# A nanobody against the PTEN phosphatase domain

A glycine gives this site its character: it sits in a loop and, having no side chain, leaves the backbone open to a close approach. The target is the tensin-type phosphatase domain of the lipid and protein phosphatase PTEN from Dictyostelium discoideum, and the binder is a 116-residue nanobody.

Target sequence: RRYQKNGYDLDLAYITDNIVAMGFPSEKVEGVFRNPMKDVQRFLDQYHKDHFKVYNLCSERVYDHSKFYGRVGYYPFDDHNAPQFEMIDAFCRDVDAWMKEDSKNIAVIHCKAGKGRTGLMICCWLMYCGMWKNTEDSLRFYAALRTYNQKGVTIPSQIRYVGYFGRSIRES

Starting nanobody: QLQLVESGGGLVQAGGSMRLSCAASGTFDILVMGWHRQAPGKQRELVAKIGSVFTVYDDSVKGRFTISRDNTKNTVYLQMNSLKVEDTAVYYCAAQDRLRLRKEYWGQGTQVTVSS

A model of the two together, with the target as the first chain:
Amino acid sequence: RRYQKNGYDLDLAYITDNIVAMGFPSEKVEGVFRNPMKDVQRFLDQYHKDHFKVYNLCSERVYDHSKFYGRVGYYPFDDHNAPQFEMIDAFCRDVDAWMKEDSKNIAVIHCKAGKGRTGLMICCWLMYCGMWKNTEDSLRFYAALRTYNQKGVTIPSQIRYVGYFGRSIRES
Amino acid sequence: QLQLVESGGGLVQAGGSMRLSCAASGTFDILVMGWHRQAPGKQRELVAKIGSVFTVYDDSVKGRFTISRDNTKNTVYLQMNSLKVEDTAVYYCAAQDRLRLRKEYWGQGTQVTVSS
Repeated sequence: RRYQKNGYDLDLAYITDNIVAMGFPSEKVEGVFRNPMKDVQRFLDQYHKDHFKVYNLCSERVYDHSKFYGRVGYYPFDDHNAPQFEMIDAFCRDVDAWMKEDSKNIAVIHCKAGKGRTGLMICCWLMYCGMWKNTEDSLRFYAALRTYNQKGVTIPSQIRYVGYFGRSIRES
Repeated sequence: QLQLVESGGGLVQAGGSMRLSCAASGTFDILVMGWHRQAPGKQRELVAKIGSVFTVYDDSVKGRFTISRDNTKNTVYLQMNSLKVEDTAVYYCAAQDRLRLRKEYWGQGTQVTVSS
């Protein structure tokens, strides 16, 4: 799904009112389906000025954190892989702390394509905050909001780790 | 362990308003509190739930019901406006503890009856 309103055309979707998934914000000239950094910055400053934090999950790409006023969380792991459990937990605690600072705050999560790695972390967050109790509902919800074809998190190891994380917070 | 006590139910005319309260006893890290309802012959269904950073409403009550939470009292409220006969049900408070087994805790329920 894309955000196509008010002159914007971004690979970006609201998963909840305060959780946003997007593709990598790039300064390089890429195809029409890429997120230009300046457009992403303009979008966030227009609709969420001073109330957004960006979470970069890419191990393979970085940008200067000043692009988002230093409000960047860096939780990298390789494409098509799952992160260490400790990283998922640290990410969820970071998002939780940020959200609790102000009710207007949003978290903007991206990897390269903004689907698989992003979906893993968002699904874990949805269970961590208690919005969804079980893994299947979290995965289904994410896929419905992020995609048209219901193919959100598709890598088996990523799906398993969402399940492992969900079990760990229910059993702790 | 964690005990939930509902209050505020009763009889109300269609179009009217009612406020339900649910107090949780004890000291817990309560992750989510919410309201479910069960009409006669039907399954218990979610009405609304609230966490520290989110609220969720069933589509049938959006715009009419408002859930809120007072963390200092461990109390959740359900403000119900523009009540309809189909809102008639036993309303149950529910809570989930973050720190222990993710067990769901339920109150005994309070009857809400909406007359035409």

Every structure and outcome here is computed, and none has been checked by experiment. Numbering runs sequentially along each chain and follows no antibody scheme.

The glycine is target G130. At the start, binder L31 and V32 in CDR1 rest against it. In CDR2, binder F54 covers target C129, G130 and M131, while binder V56 touches that methionine and binder K49 hydrogen-bonds to its backbone. Binder V53 reaches a neighbouring helical surface, and E104 in CDR3 forms a salt bridge with target K133. Each candidate is built on the current lead and compared with it.

## CDR3 and CDR1 at the glycine loop

The first candidate carries Q96→R in CDR3, where the glutamine only grazes target G130 and K133. Computed binding goes up slightly, and this becomes the current lead. The arginine hydrogen-bonds to the G130 backbone and lies along K133, although binder E104 loses its salt bridge. The longer side chain probably brings a hydrogen-bond donor within reach of the loop.

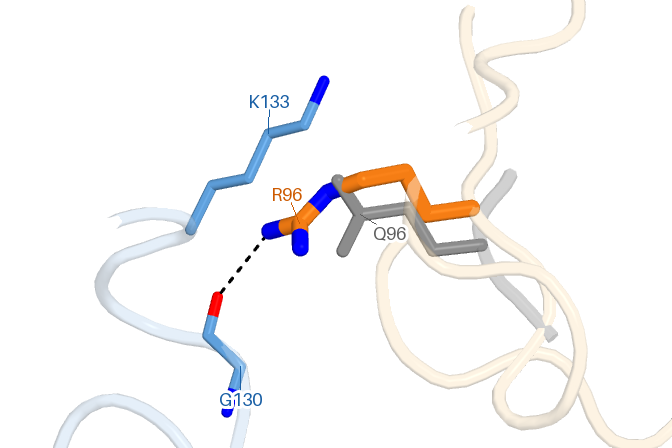
Binder Q96→R beside target G130 and K133, with the old side chain in gray, the new one in orange and target residues in blue. These views use one predicted model apiece and draw its polar contacts as dashes; a bond that most other predictions lack is treated as absent in the text.

In CDR1, L31→I changes the leucine that lies against target C129 and G130. The modelled interaction gets weaker, so leucine stays. Isoleucine makes no lasting contact, and binder R96 loses its hydrogen bond, despite salt bridges forming from binder R102 and E104 to target E171 and K133, respectively. Branching closer to the backbone may be the wrong shape for this spot.

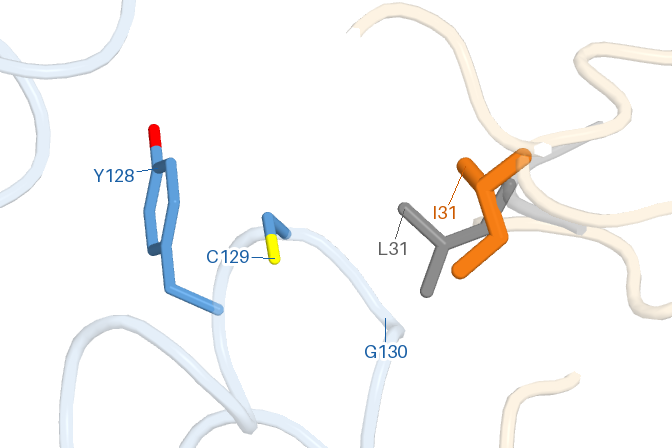
Binder L31→I near target Y128, C129 and G130.

L31→F puts an aromatic ring in place of the same leucine beside target C129 and G130. It comes out behind in the prediction and is dropped. The ring finds no steady contact, and binder L101 leaves target I169, though binder R98 picks up target Y128 and C129. Fit apparently matters more here than hydrophobic area.

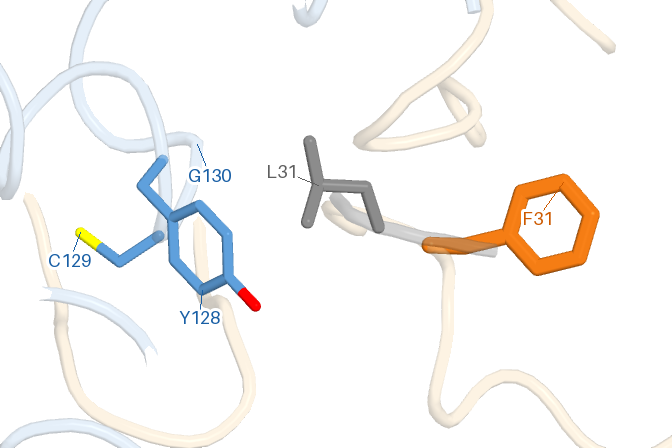
Binder L31→F near target Y128, C129 and G130.

## CDR2 at the helical surface

The next candidate combines S52→D and V53→F. The serine brushes target D96 and K100, while the valine contacts target M99 and W125 and hydrogen-bonds through its backbone to target N18. Together the replacements are predicted to stabilize the complex greatly, and both are kept.

Binder F53 retains the valine's contacts and extends to target D96 and K100, whereas binder D52 only skims K100. Binder R98 also no longer sits near that lysine's like charge. The ring plausibly covers the nonpolar stems of the charged residues as well as the methionine and tryptophan, but this candidate alone cannot divide the credit.

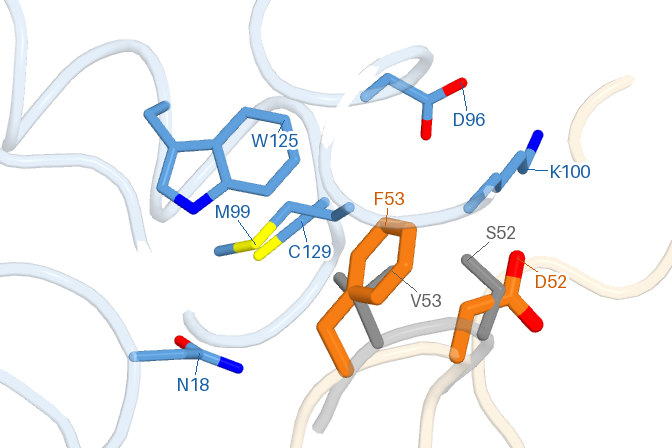
Binder S52→D and V53→F with target N18, D96, M99, K100 and W125.

## CDR3 between the C-terminal end and the loop

R102→G removes the side chain from a binder residue whose backbone hydrogen-bonds to that of target R170. The candidate comes out slightly ahead in the prediction and becomes the current lead. The bond survives, as it needs no side chain, and binder R98 is again close to target K100. Glycine's flexibility may ease the backbone pairing, but the contacts show no clear gain.

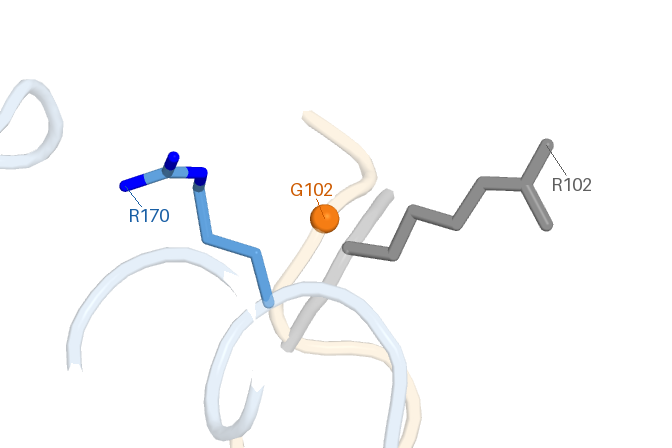
Binder R102→G beside target R170.

Next door, L101→Y replaces a leucine that leans on target I169. Computed binding is essentially unchanged, and the current lead keeps leucine. The tyrosine hydrogen-bonds to the backbones of target M127 and W132 and touches target M127, I169 and R170, and the salt bridge from binder E104 returns. The cost of burying a hydroxyl might offset these additions; a busier interface is not necessarily a better one.

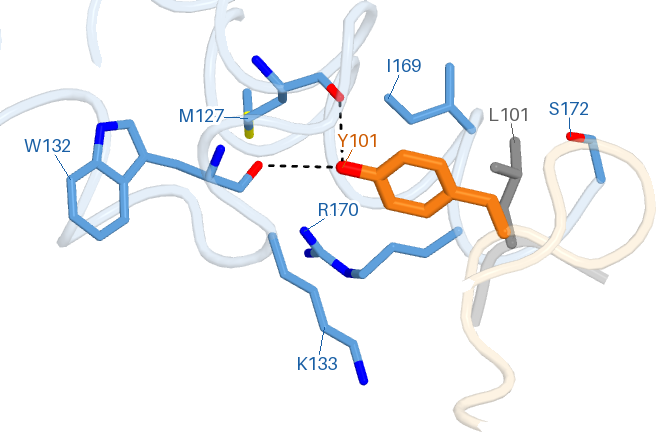
Binder L101→Y among target M127, W132, I169 and R170.

R96→Q restores the starting glutamine where arginine bonds to the backbone of target G130 and rests on target K133. This is predicted to destabilize the complex, so arginine is retained. Glutamine holds no steady contact, and binder G102 loses its bond to target R170. Binder E104 regains its salt bridge, which seems a poor trade for the backbone hydrogen bonds.

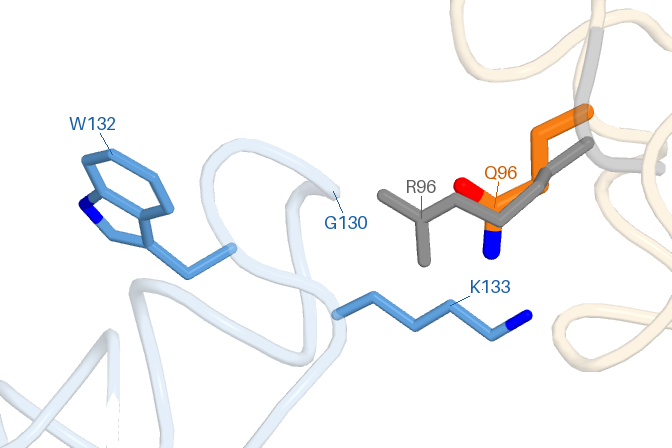
Binder R96→Q with target G130, W132 and K133.

## The helical surface and the middle of CDR3

F53→V shrinks the binder residue that spans target D96, M99, K100 and W125 and bonds to target N18, leaving binder D52 in place. The modelled interaction gets much weaker, and the replacement is discarded. The binder cannot be placed reliably, so its new contacts cannot be interpreted. The result does suggest that D52 without the ring cannot sustain the earlier gain.

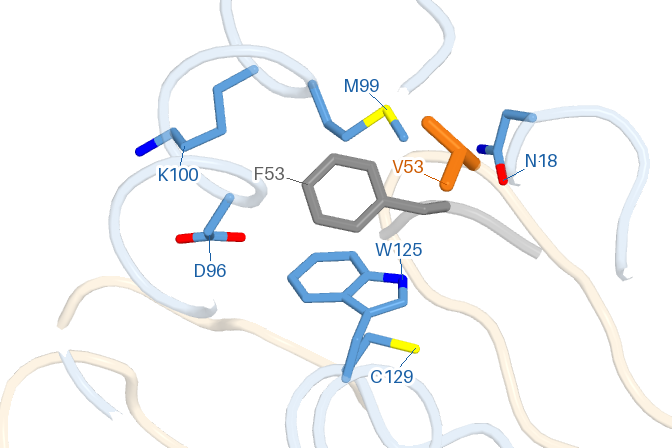
Binder F53→V with target N18, D96, M99, K100 and W125.

In CDR3, L99→S changes a leucine that makes only glancing contact with target S172. Computed binding edges up, and the serine joins the current lead. Its contact with S172 is just as marginal, so the interface does not explain the gain. A small polar residue may simply suit a position with little to bury.

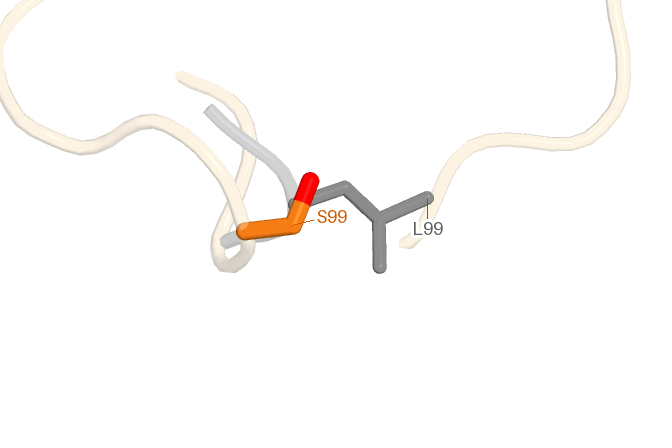
Binder L99→S, with no target residue close enough to be drawn.

Another candidate pairs V32→G with F53→V. In the current lead, binder V32 just reaches target G130, and F53 covers target D96, M99, K100 and W125. The pair falls far behind in the prediction, and neither is kept. Glycine has no steady contact, while valine keeps the bond to target N18 and touches target M99, W125 and C129. Binder D52 gains a salt bridge to target K100, but binder R96 loses its bond to G130. Either replacement could contribute to the loss.

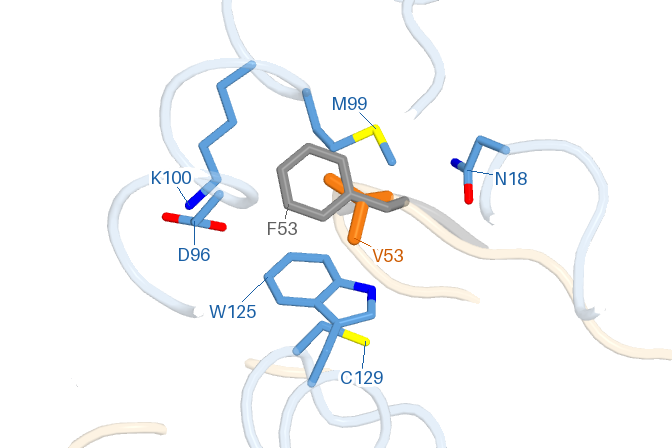
Binder F53→V near target N18, M99, K100, W125 and C129.

R100→N removes a positive charge from a CDR3 residue that scarcely meets target S172. The modelled interaction holds about level, and arginine stays. Asparagine grazes target R170, while binder R98 moves away from target K100 and hydrogen-bonds to the backbone of target Y128. Binder position 100 looks peripheral with either side chain.

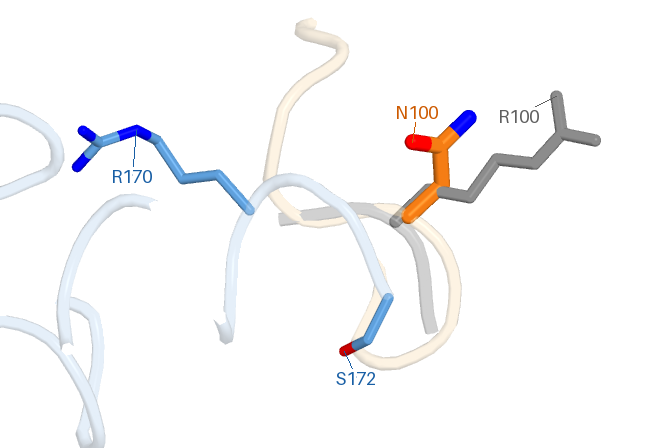
Binder R100→N near target R170 and S172.

F53→V is now made alone in the current lead, which carries S99, again taking the ring off target D96, M99, K100 and W125. Computed binding goes down, and phenylalanine remains. Valine keeps target N18, M99 and W125 but gives up D96 and K100, and binder G102 loses its hydrogen bonds to target K133 and R170. Salt bridges form from binder D52 and E104, yet they apparently cannot substitute for the ring's broader coverage.

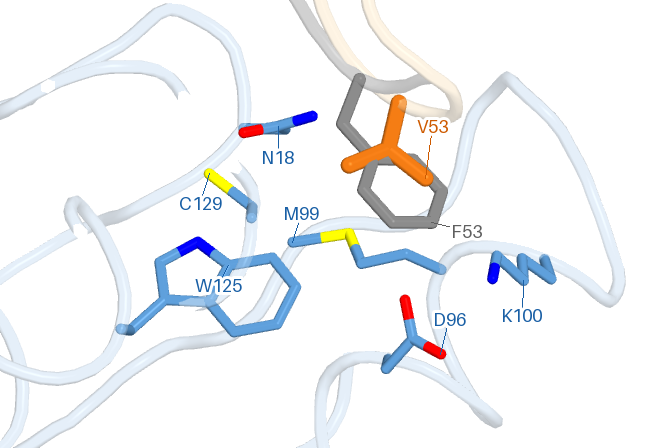
Binder F53→V beside target N18, D96, M99, K100 and W125.

## CDR1 and the base of CDR3

L31→Y brings a ring and a hydroxyl to the position where leucine meets target C129 and G130. The replacement is predicted to destabilize the complex severely and is set aside. Tyrosine still touches both residues, but binder R96 comes off target K133, binder G102 loses its hydrogen bonds, and binder D52 approaches the like-charged target D96. Making room for the ring probably shifts the rest of the binder.

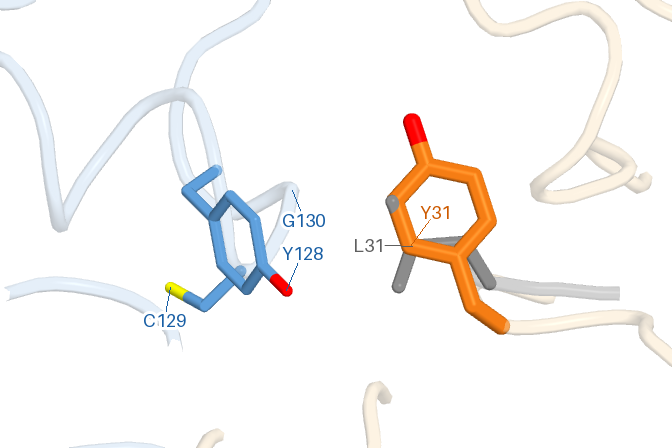
Binder L31→Y near target Y128, C129 and G130.

D97→L exchanges a CDR3 aspartate that has no persistent target contact for a hydrophobic residue. The modelled interaction gets stronger, making this the current lead. Leucine does not engage the target either, but neighbouring binder R98 leaves target K100, settles against target Y128 and hydrogen-bonds to its backbone. The effect is probably indirect, through loop shape. That hydrogen bond is unlikely to be the whole reason, since it also appears with R100→N without a gain.

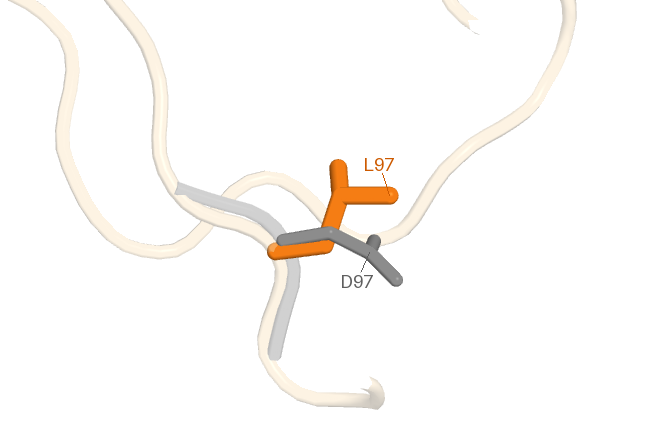
Binder D97→L, with no target residue near enough to be shown.

V32→W places the largest side chain where valine rests on target G130. Computed binding drops sharply, so valine is kept. Tryptophan still contacts the glycine, and binder K49 gains a bond to its backbone, but binder R96 loses its own and sits close to the positive charge of target K133. Binder R98 no longer lies against target Y128, and binder G102 loses its bond to K133. Bulk here seems to push CDR3 out of position.

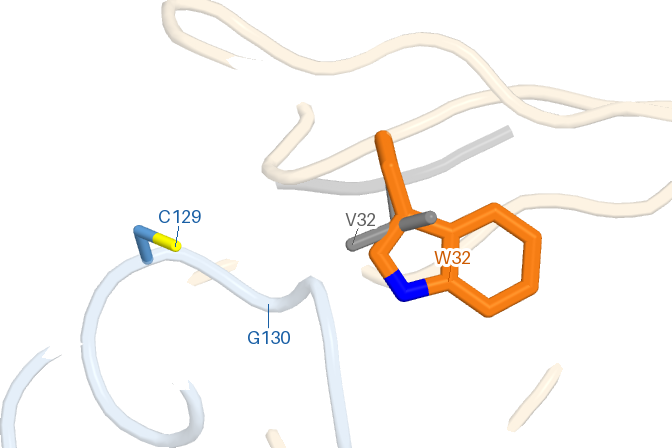
Binder V32→W beside target C129 and G130.

## The interface as a whole

The best design carries S52→D, V53→F, Q96→R, D97→L, L99→S and R102→G. It comes out far ahead of the start in the prediction, and its interface is modelled with confidence.

Final nanobody: QLQLVESGGGLVQAGGSMRLSCAASGTFDILVMGWHRQAPGKQRELVAKIGDFFTVYDDSVKGRFTISRDNTKNTVYLQMNSLKVEDTAVYYCAARLRSRLGKEYWGQGTQVTVSS

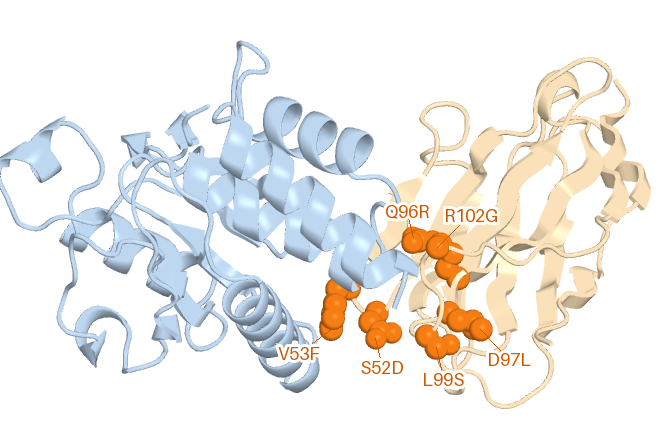
The final complex, with the target in pale blue, the binder in pale orange and side chains that differ from the start as orange spheres.

The predictions favor a broad aromatic side chain at binder position 53, with phenylalanine covering target D96, M99, K100 and W125. Against the target's G130 loop, they favor leucine at binder position 31, valine at 32 and an arginine at 96 that reaches the backbone. Binder K49, F54 and V56 also hold this loop, although alternatives to them are untested. In CDR3, the preferred arrangement has R98 on target Y128, L101 on target I169 and R170, and a glycine at 102 bonding through its backbone. Leucine at 97 and, more modestly, serine at 99 appear to help indirectly.

The replacements to avoid, by these predictions, are valine at binder position 53, glutamine at 96, isoleucine or a ring at 31, and tryptophan at 32. Extra salt bridges do not appear to repay the loss of close packing and backbone hydrogen bonds.